Interviewer: How does a nanobody grip a helical surface where greasy side chains lie among hydroxyls, amides and charges? It has to cover the hydrocarbon without stranding polar groups away from water. Our target is the transcription antitermination protein NusB from Blochmanniella floridana.

The target sequence is: MKSITRRFARLCALQALYAWQLSKNDYTMISNYVIKIQNIQNFNISYFLTLYIGVIHTIKELNTLMIPYLSRGLKAIDYIEYSVLLIALFELTQCCDVPYKVVINEAIELAKIFGSEKSHKFINGVLDKIITEKLYKG

The starting nanobody is: QVQLVESGGGLVQAGGSLRLSCAASGSISSDDFMGWYRQAPGKQRELVAAILIHSFIVYADSVKGRFTLSRDNAKNTVYLQMNSLKPEDTAVYYCNVVVNEEYWGQGTQVTVSS

Predicted structure:
């Protein structure tokens, strides 16, 4: 089922982006490792690679989109919160087959699993503003 | 099960061109990741170019403007057109296609002489 396999792909992309931020090195090695250790039936490898590689190759554009809505700037943002926002914004801008409501819900769930107690509220607030002011005008 | 056949490698002088082909035994769709990686001796395998789902194409910075990735869905084939080749492009090039799981070609050698 497409939604279940993409959920695991988002989880893997978050972990890979987090690891990439800490190393700042060879992102190809990180993705190869993640694929090798995640030998499960519900893993959409193509979607994982799309999110992970896609975010890395568009990171400047994604940063430009989010920075105006980060009251404390990029220096203060937690790596998990940052990675969740990067995935969500990539999906909102490049993955037209994913409804924006699904993107928000998945981002909130990742923030609840990996972030701090208040991360999901922060993520929801930032994404809501970007969607209403930049992506959907109504 | 998918089998990948790579071709088009060889020896070429700097500034020259080569076109790599990767033919798949099964159908490739827009939901399937396709890419070219390369590995030079003593170095780690690195991404050269990929077609992400939704037909979004990415290139390594070192090859942007020189390499063009494309696909022919009727032939289940992915192409990498490599122009303005440099000695640092010398490597074994691997086709990677993901159809429910990863498939890799056996590799094709590209050697760029100065």

Designer: All structures and effects on binding here are computed predictions, not measurements. Numbering runs sequentially along each chain, with no antibody scheme. Each round is compared with the parent sequence, meaning the best design so far.

Interviewer: What does p.Ile53His/p.Val98Glu do to the starting binder?

Designer: The modelled interaction gets much weaker. In the parent, CDR2 Ile53 rests against target Tyr47 and Thr50, and CDR3 Val98 against target Ile45 and Ser46, each adding a backbone hydrogen bond. The variant has no reliable pose. Polar replacements may be costly at these packing positions, though either substitution could be responsible.

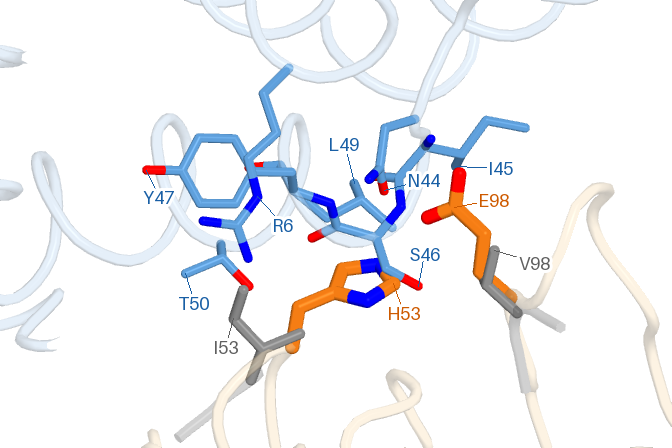
Binder p.Ile53His/p.Val98Glu laid onto the parent's pose near target Ile45, Ser46, Tyr47 and Thr50, with old side chains gray, new ones orange and target residues blue. Dashes in these pictures mark polar contacts in a single prediction; the text follows the consensus of the predictions, so the two can differ.

Interviewer: And p.Val58Ile, in CDR2?

Designer: That weakens the modelled interaction. Valine lies against target His57, and isoleucine keeps that contact while also reaching target Ile53. The contacts alone don't explain the loss, but touching more of the target is evidently no guarantee of a better fit.

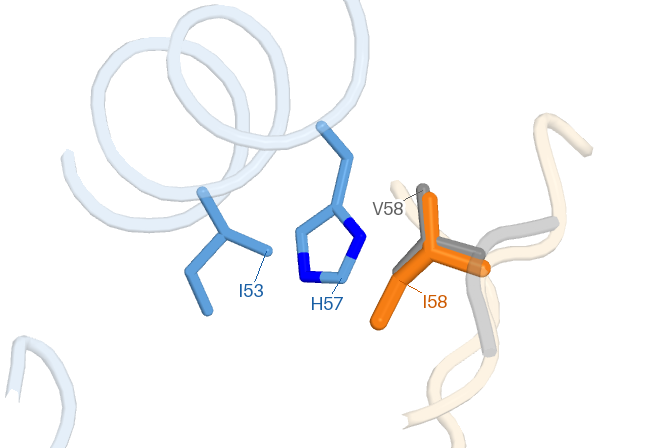
Binder p.Val58Ile beside target Ile53 and His57.

Interviewer: How does p.His54Tyr/p.Val98His fare?

Designer: The modelled interaction is far weaker. In CDR2, Tyr54 keeps histidine's contacts with target Cys95 and Asp97, and adds Cys96 and a hydrogen bond to Arg6. Binder His98 touches target Ile45 and Leu49 but lacks valine's backbone hydrogen bond to Ser46. Binder Ile53 gains target Ser46, while binder Glu102 leaves target Ile35. Disruption of CDR3 may outweigh the gains, although the pair can't be separated.

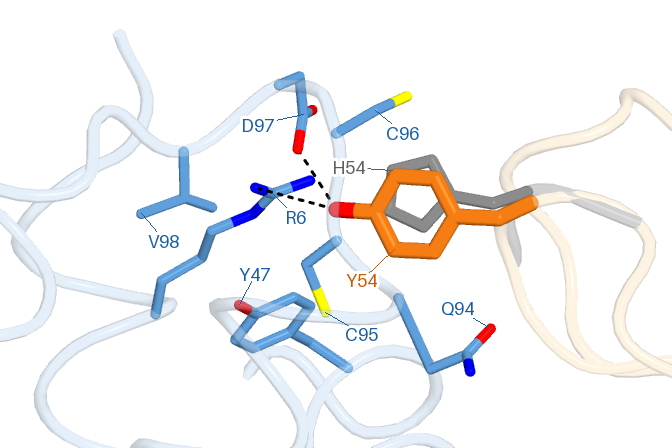
Binder p.His54Tyr with target Arg6, Cys95, Cys96 and Asp97.

Interviewer: What about p.Phe33Leu/p.Leu52Phe?

Designer: It gives a weaker modelled interaction. CDR1 Phe33 covers target Ser46, Leu49 and Ile53; leucine loses Ile53 and the backbone hydrogen bond to Ser46. In CDR2, Phe52 adds target Leu49 to leucine's contacts with Thr50 and Ile53. Binder Val98 also loses its hydrogen bond to target Ser46, and framework Tyr37 and Leu47 lose packing. Moving the aromatic ring seems to unsettle the wider interface.

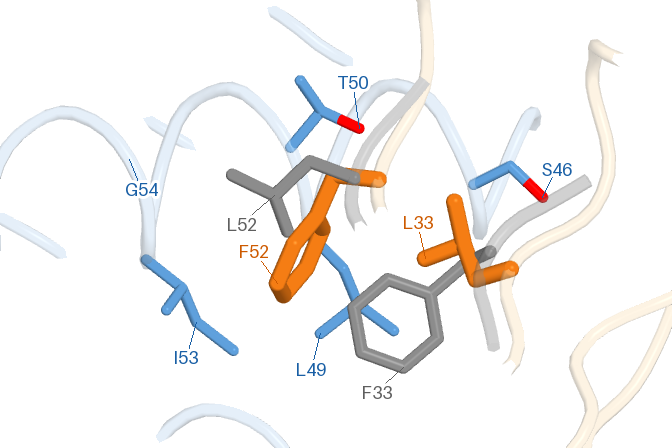
Binder p.Phe33Leu/p.Leu52Phe near target Ser46, Leu49, Thr50 and Ile53.

Interviewer: Suppose the only substitution is p.Leu52Ile.

Designer: Then the modelled interaction weakens sharply. Leucine sits against target Thr50 and Ile53, whereas the isoleucine variant can't be placed with confidence. The two are isomers, but isoleucine branches closer to the backbone, so I infer that shape matters here beyond simple hydrophobicity.

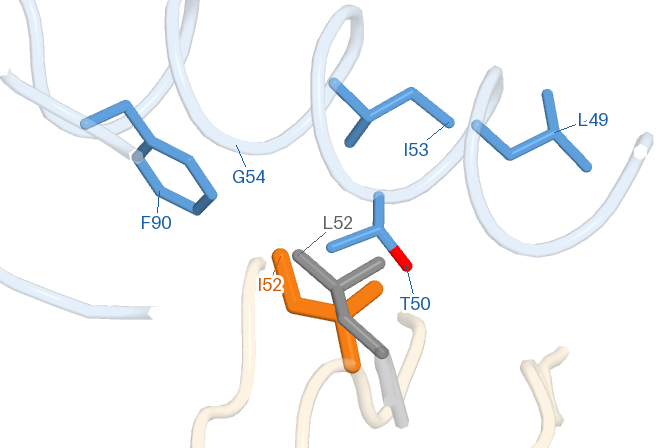
Binder p.Leu52Ile near target Leu49, Thr50 and Ile53.

Interviewer: What comes of p.Leu52Phe/p.Phe56Ile?

Designer: A much weaker modelled interaction. In the parent, binder Leu52 meets target Thr50 and Ile53, while Phe56, also in CDR2, lies against target Thr58, Phe90 and Gln94. No dependable pose emerges for the variant. Phe52 has now appeared in two unfavorable pairs, which casts suspicion on it without isolating it.

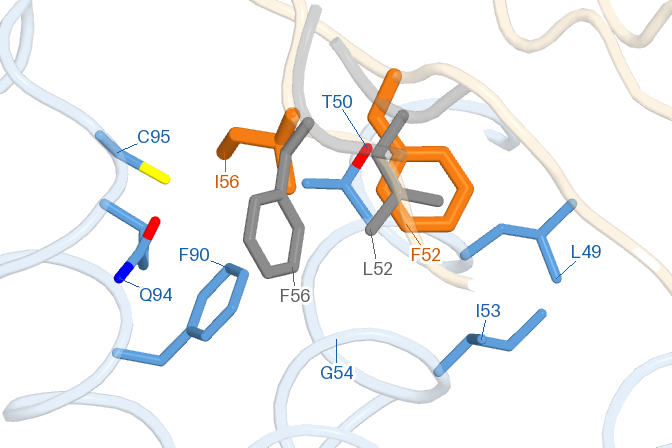
Binder p.Leu52Phe/p.Phe56Ile with target Thr50, Ile53, Phe90 and Gln94.

Interviewer: Where does p.His54Arg leave things?

Designer: The modelled interaction gets weaker. Histidine touches target Cys95 and hydrogen-bonds to Asp97. Arginine might be expected to form a salt bridge with that aspartate, but it merely rests against it, and binder Val98 loses its packing on target Ser46. A nearby opposite charge probably helps only when the geometry allows pairing.

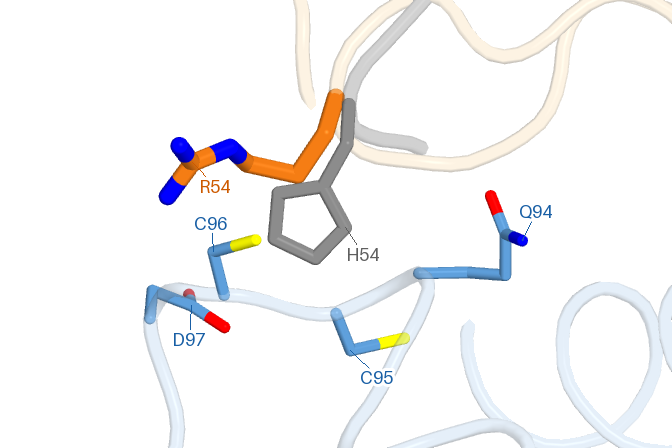
Binder p.His54Arg beside target Cys95 and Asp97.

Interviewer: What happens with p.Ile53Val/p.Glu102Gln?

Designer: The modelled interaction gets stronger, and this becomes the parent sequence. Binder Val53 keeps the packing and backbone hydrogen bond at target Thr50, while trading Tyr47 for Ser46. In CDR3, Gln102 touches target Ile35 as glutamate did. The shorter valine may sit more comfortably, or a neutral amide may suit that greasy neighbor better than a charge; neither can take sole credit.

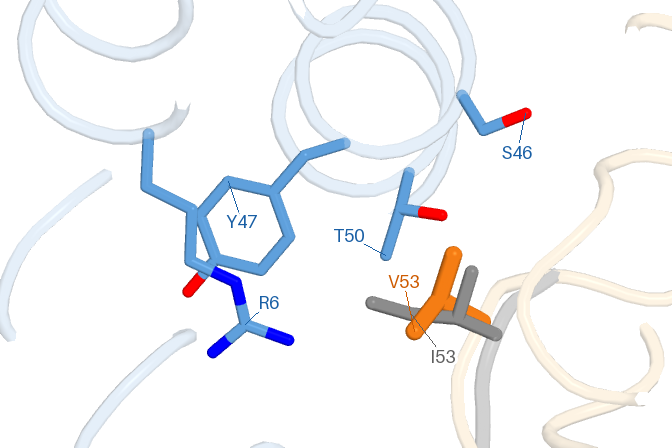
Binder p.Ile53Val with target Ser46, Tyr47 and Thr50.

Interviewer: On that parent, what does p.Phe33Gln/p.Val98Leu do?

Designer: It greatly weakens the modelled interaction. Binder Phe33 and Val98 both make backbone hydrogen bonds to target Ser46, and between them cover Ile45, Leu49 and Ile53. The variant's placement is too uncertain to read contacts from. Glutamine probably covers this hydrophobic patch poorly, and leucine may fit differently from valine.

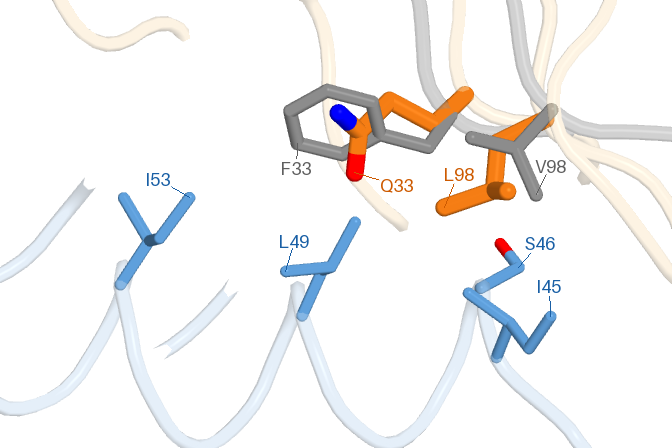
Binder p.Phe33Gln/p.Val98Leu near target Ile45, Ser46, Leu49 and Ile53.

Interviewer: And p.His54Leu?

Designer: The modelled interaction becomes far weaker, with no trustworthy pose. Histidine contacts target Cys95 and Asp97, and leucine cannot reproduce its hydrogen bond to the aspartate. A bulky hydrocarbon beside that charge may be unfavorable, but without a pose the cause stays uncertain.

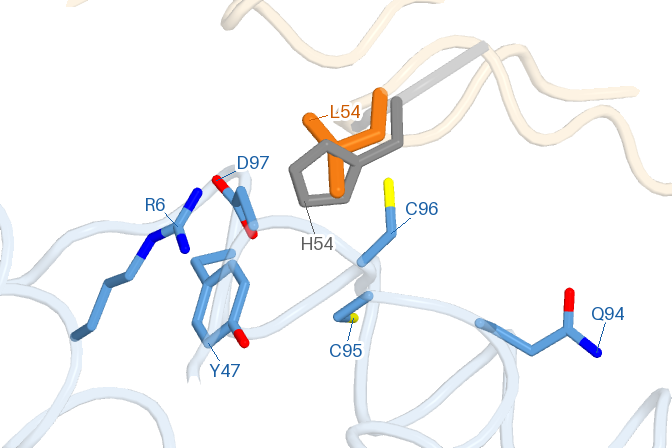
Binder p.His54Leu near target Cys95 and Asp97.

Interviewer: How about p.Leu52Ile/p.Tyr59His?

Designer: Here the modelled interaction is much weaker. The parent has Leu52 against target Thr50 and Ile53, and CDR2 Tyr59 making a backbone hydrogen bond to target His57. The variant finds no convincing placement. Ile52 alone did the same to the earlier parent, so this says little about His59.

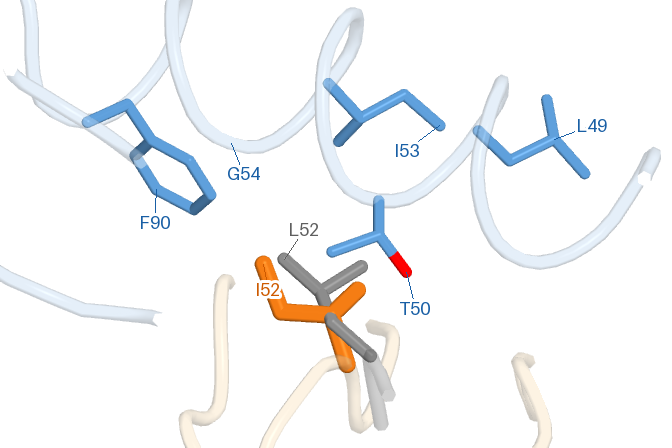
Binder p.Leu52Ile with target Leu49, Thr50 and Ile53.

Interviewer: What is the effect of p.Phe56Asn?

Designer: It strengthens the modelled interaction and is carried forward. Phenylalanine in this parent rests on target Thr58 and Gln94. Asparagine gives up that packing and hydrogen-bonds to Gln94, while binder His54 loses contact with target Cys95. Amides can both donate and accept hydrogen bonds, so this polar spot plausibly prefers a matching partner to a large ring.

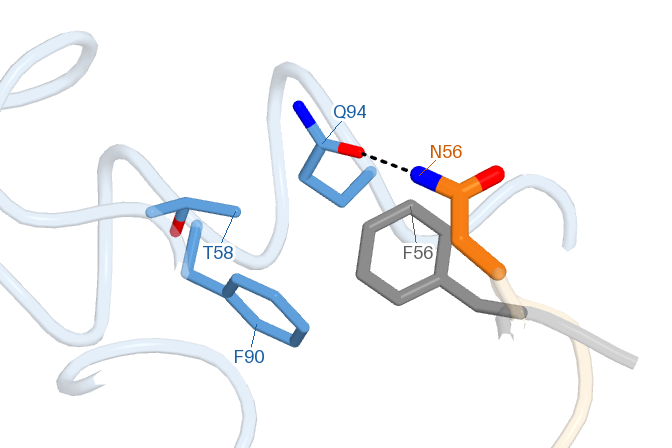
Binder p.Phe56Asn beside target Thr58, Phe90 and Gln94.

Interviewer: What follows from p.Met34Thr/p.His54Gly?

Designer: The modelled interaction grows stronger, so both substitutions join the parent sequence. CDR1 position 34 has no consistent target contact before or after. Binder His54 by now only rests against target Asp97, and glycine gives that up, while binder Val53 gains target Tyr47. Glycine may let the loop settle in a way that arginine, leucine and tyrosine could not, but Thr34 could equally be acting through the nanobody's fold.

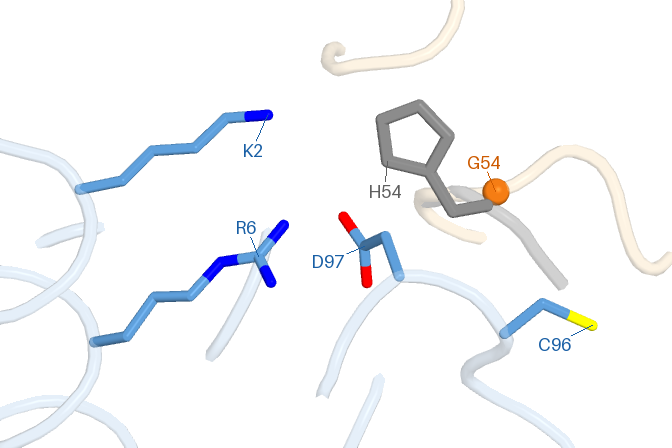
Binder p.His54Gly near target Arg6, Cys96 and Asp97.

Interviewer: How does p.Val58Tyr compare?

Designer: The modelled interaction weakens considerably. Tyrosine keeps valine's contact with target His57, reaches Ile53 and hydrogen-bonds to Tyr27. However, neighboring binder Tyr59 loses its backbone hydrogen bond to target His57. Taken with the isoleucine result, this suggests that position 58 has little room for anything larger than valine.

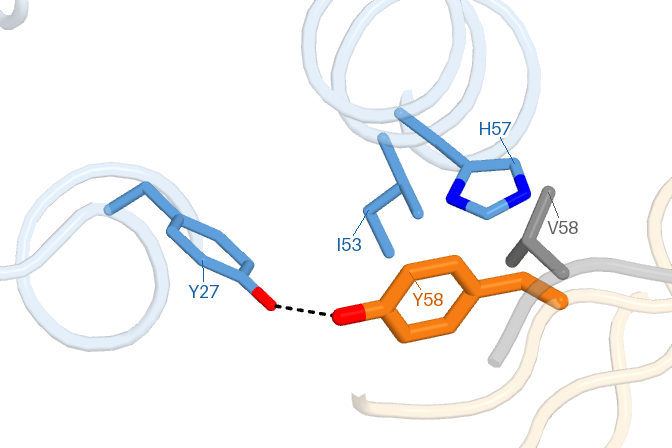
Binder p.Val58Tyr with target Tyr27, Ile53 and His57.

Interviewer: And p.Val53Ile/p.Gln102Tyr?

Designer: That pair leaves the modelled interaction weaker. Binder Ile53 makes the same contacts as valine with target Ser46, Tyr47 and Thr50. Binder Gln102 now only grazes the target, whereas tyrosine packs against Ile35 and hydrogen-bonds to Asn32. Meanwhile CDR1 Asp31 loses a salt bridge to target Lys2. That loss may outweigh the gains, though I can't assign it to either substitution.

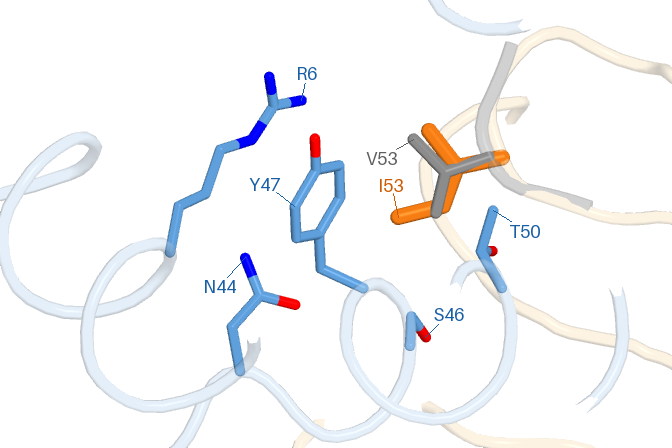
Binder p.Val53Ile near target Ser46, Tyr47 and Thr50.

Interviewer: What does p.Val53Thr/p.Gln102Met give?

Designer: A weaker modelled interaction than the parent's. Threonine is about valine's size and adds a hydrogen bond to target Thr50, but loses the packing on Ser46 and Tyr47. Methionine settles against target Ile35, which glutamine only brushes. Binder position 53 may need its methyl group more than a hydroxyl, although Met102 could share the responsibility.

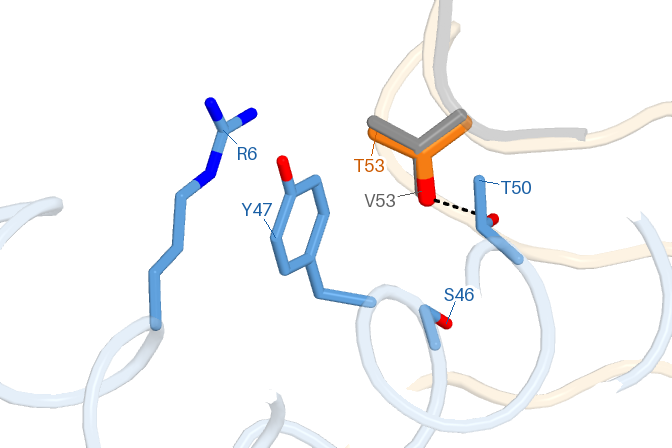
Binder p.Val53Thr beside target Ser46, Tyr47 and Thr50.

Interviewer: Which design comes out best overall?

Designer: The one carrying p.Met34Thr/p.Ile53Val/p.His54Gly/p.Phe56Asn/p.Glu102Gln. Its modelled interaction is much stronger than the starting nanobody's, and its interface is predicted with confidence, though real binding remains unknown.

Its sequence is: QVQLVESGGGLVQAGGSLRLSCAASGSISSDDFTGWYRQAPGKQRELVAAILVGSNIVYADSVKGRFTLSRDNAKNTVYLQMNSLKPEDTAVYYCNVVVNEQYWGQGTQVTVSS

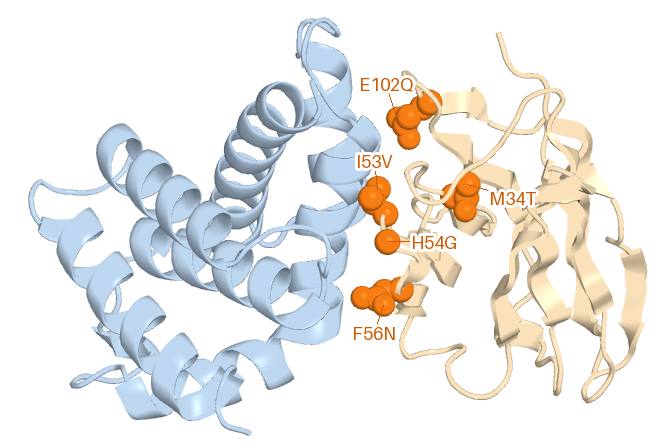
The whole final complex, with the target pale blue, the binder pale orange and side chains that differ from the start as orange spheres.

Interviewer: So what does this target want from a binder?

Designer: The predictions favor a closely fitted hydrophobic center over target residues 45 to 53. On the binder, that means aromatic Phe33, leucine at 52 and compact valines at 53 and 98, with backbone hydrogen bonds reaching target Ser46 and Thr50. Binder Val58 and the backbone of Tyr59 hold target His57, while framework Tyr37, Gln44 and Leu47 meet target Thr28, Met29 and Ile53.

Around that center, they favor polar partners: binder Asn56 for target Gln94, and binder Asp31 for target Lys2. Binder Gly54, Thr34 and Gln102 belong to the best design, but each arrived in a pair and none makes a firm contact.

They disfavor isoleucine at binder position 52, enlargement at 58, and arginine or leucine at 54. Less certainly, since those substitutions came in pairs, they disfavor polar side chains at 33, 53 and 98. Above all, they argue against gaining a new contact at the expense of an existing backbone hydrogen bond.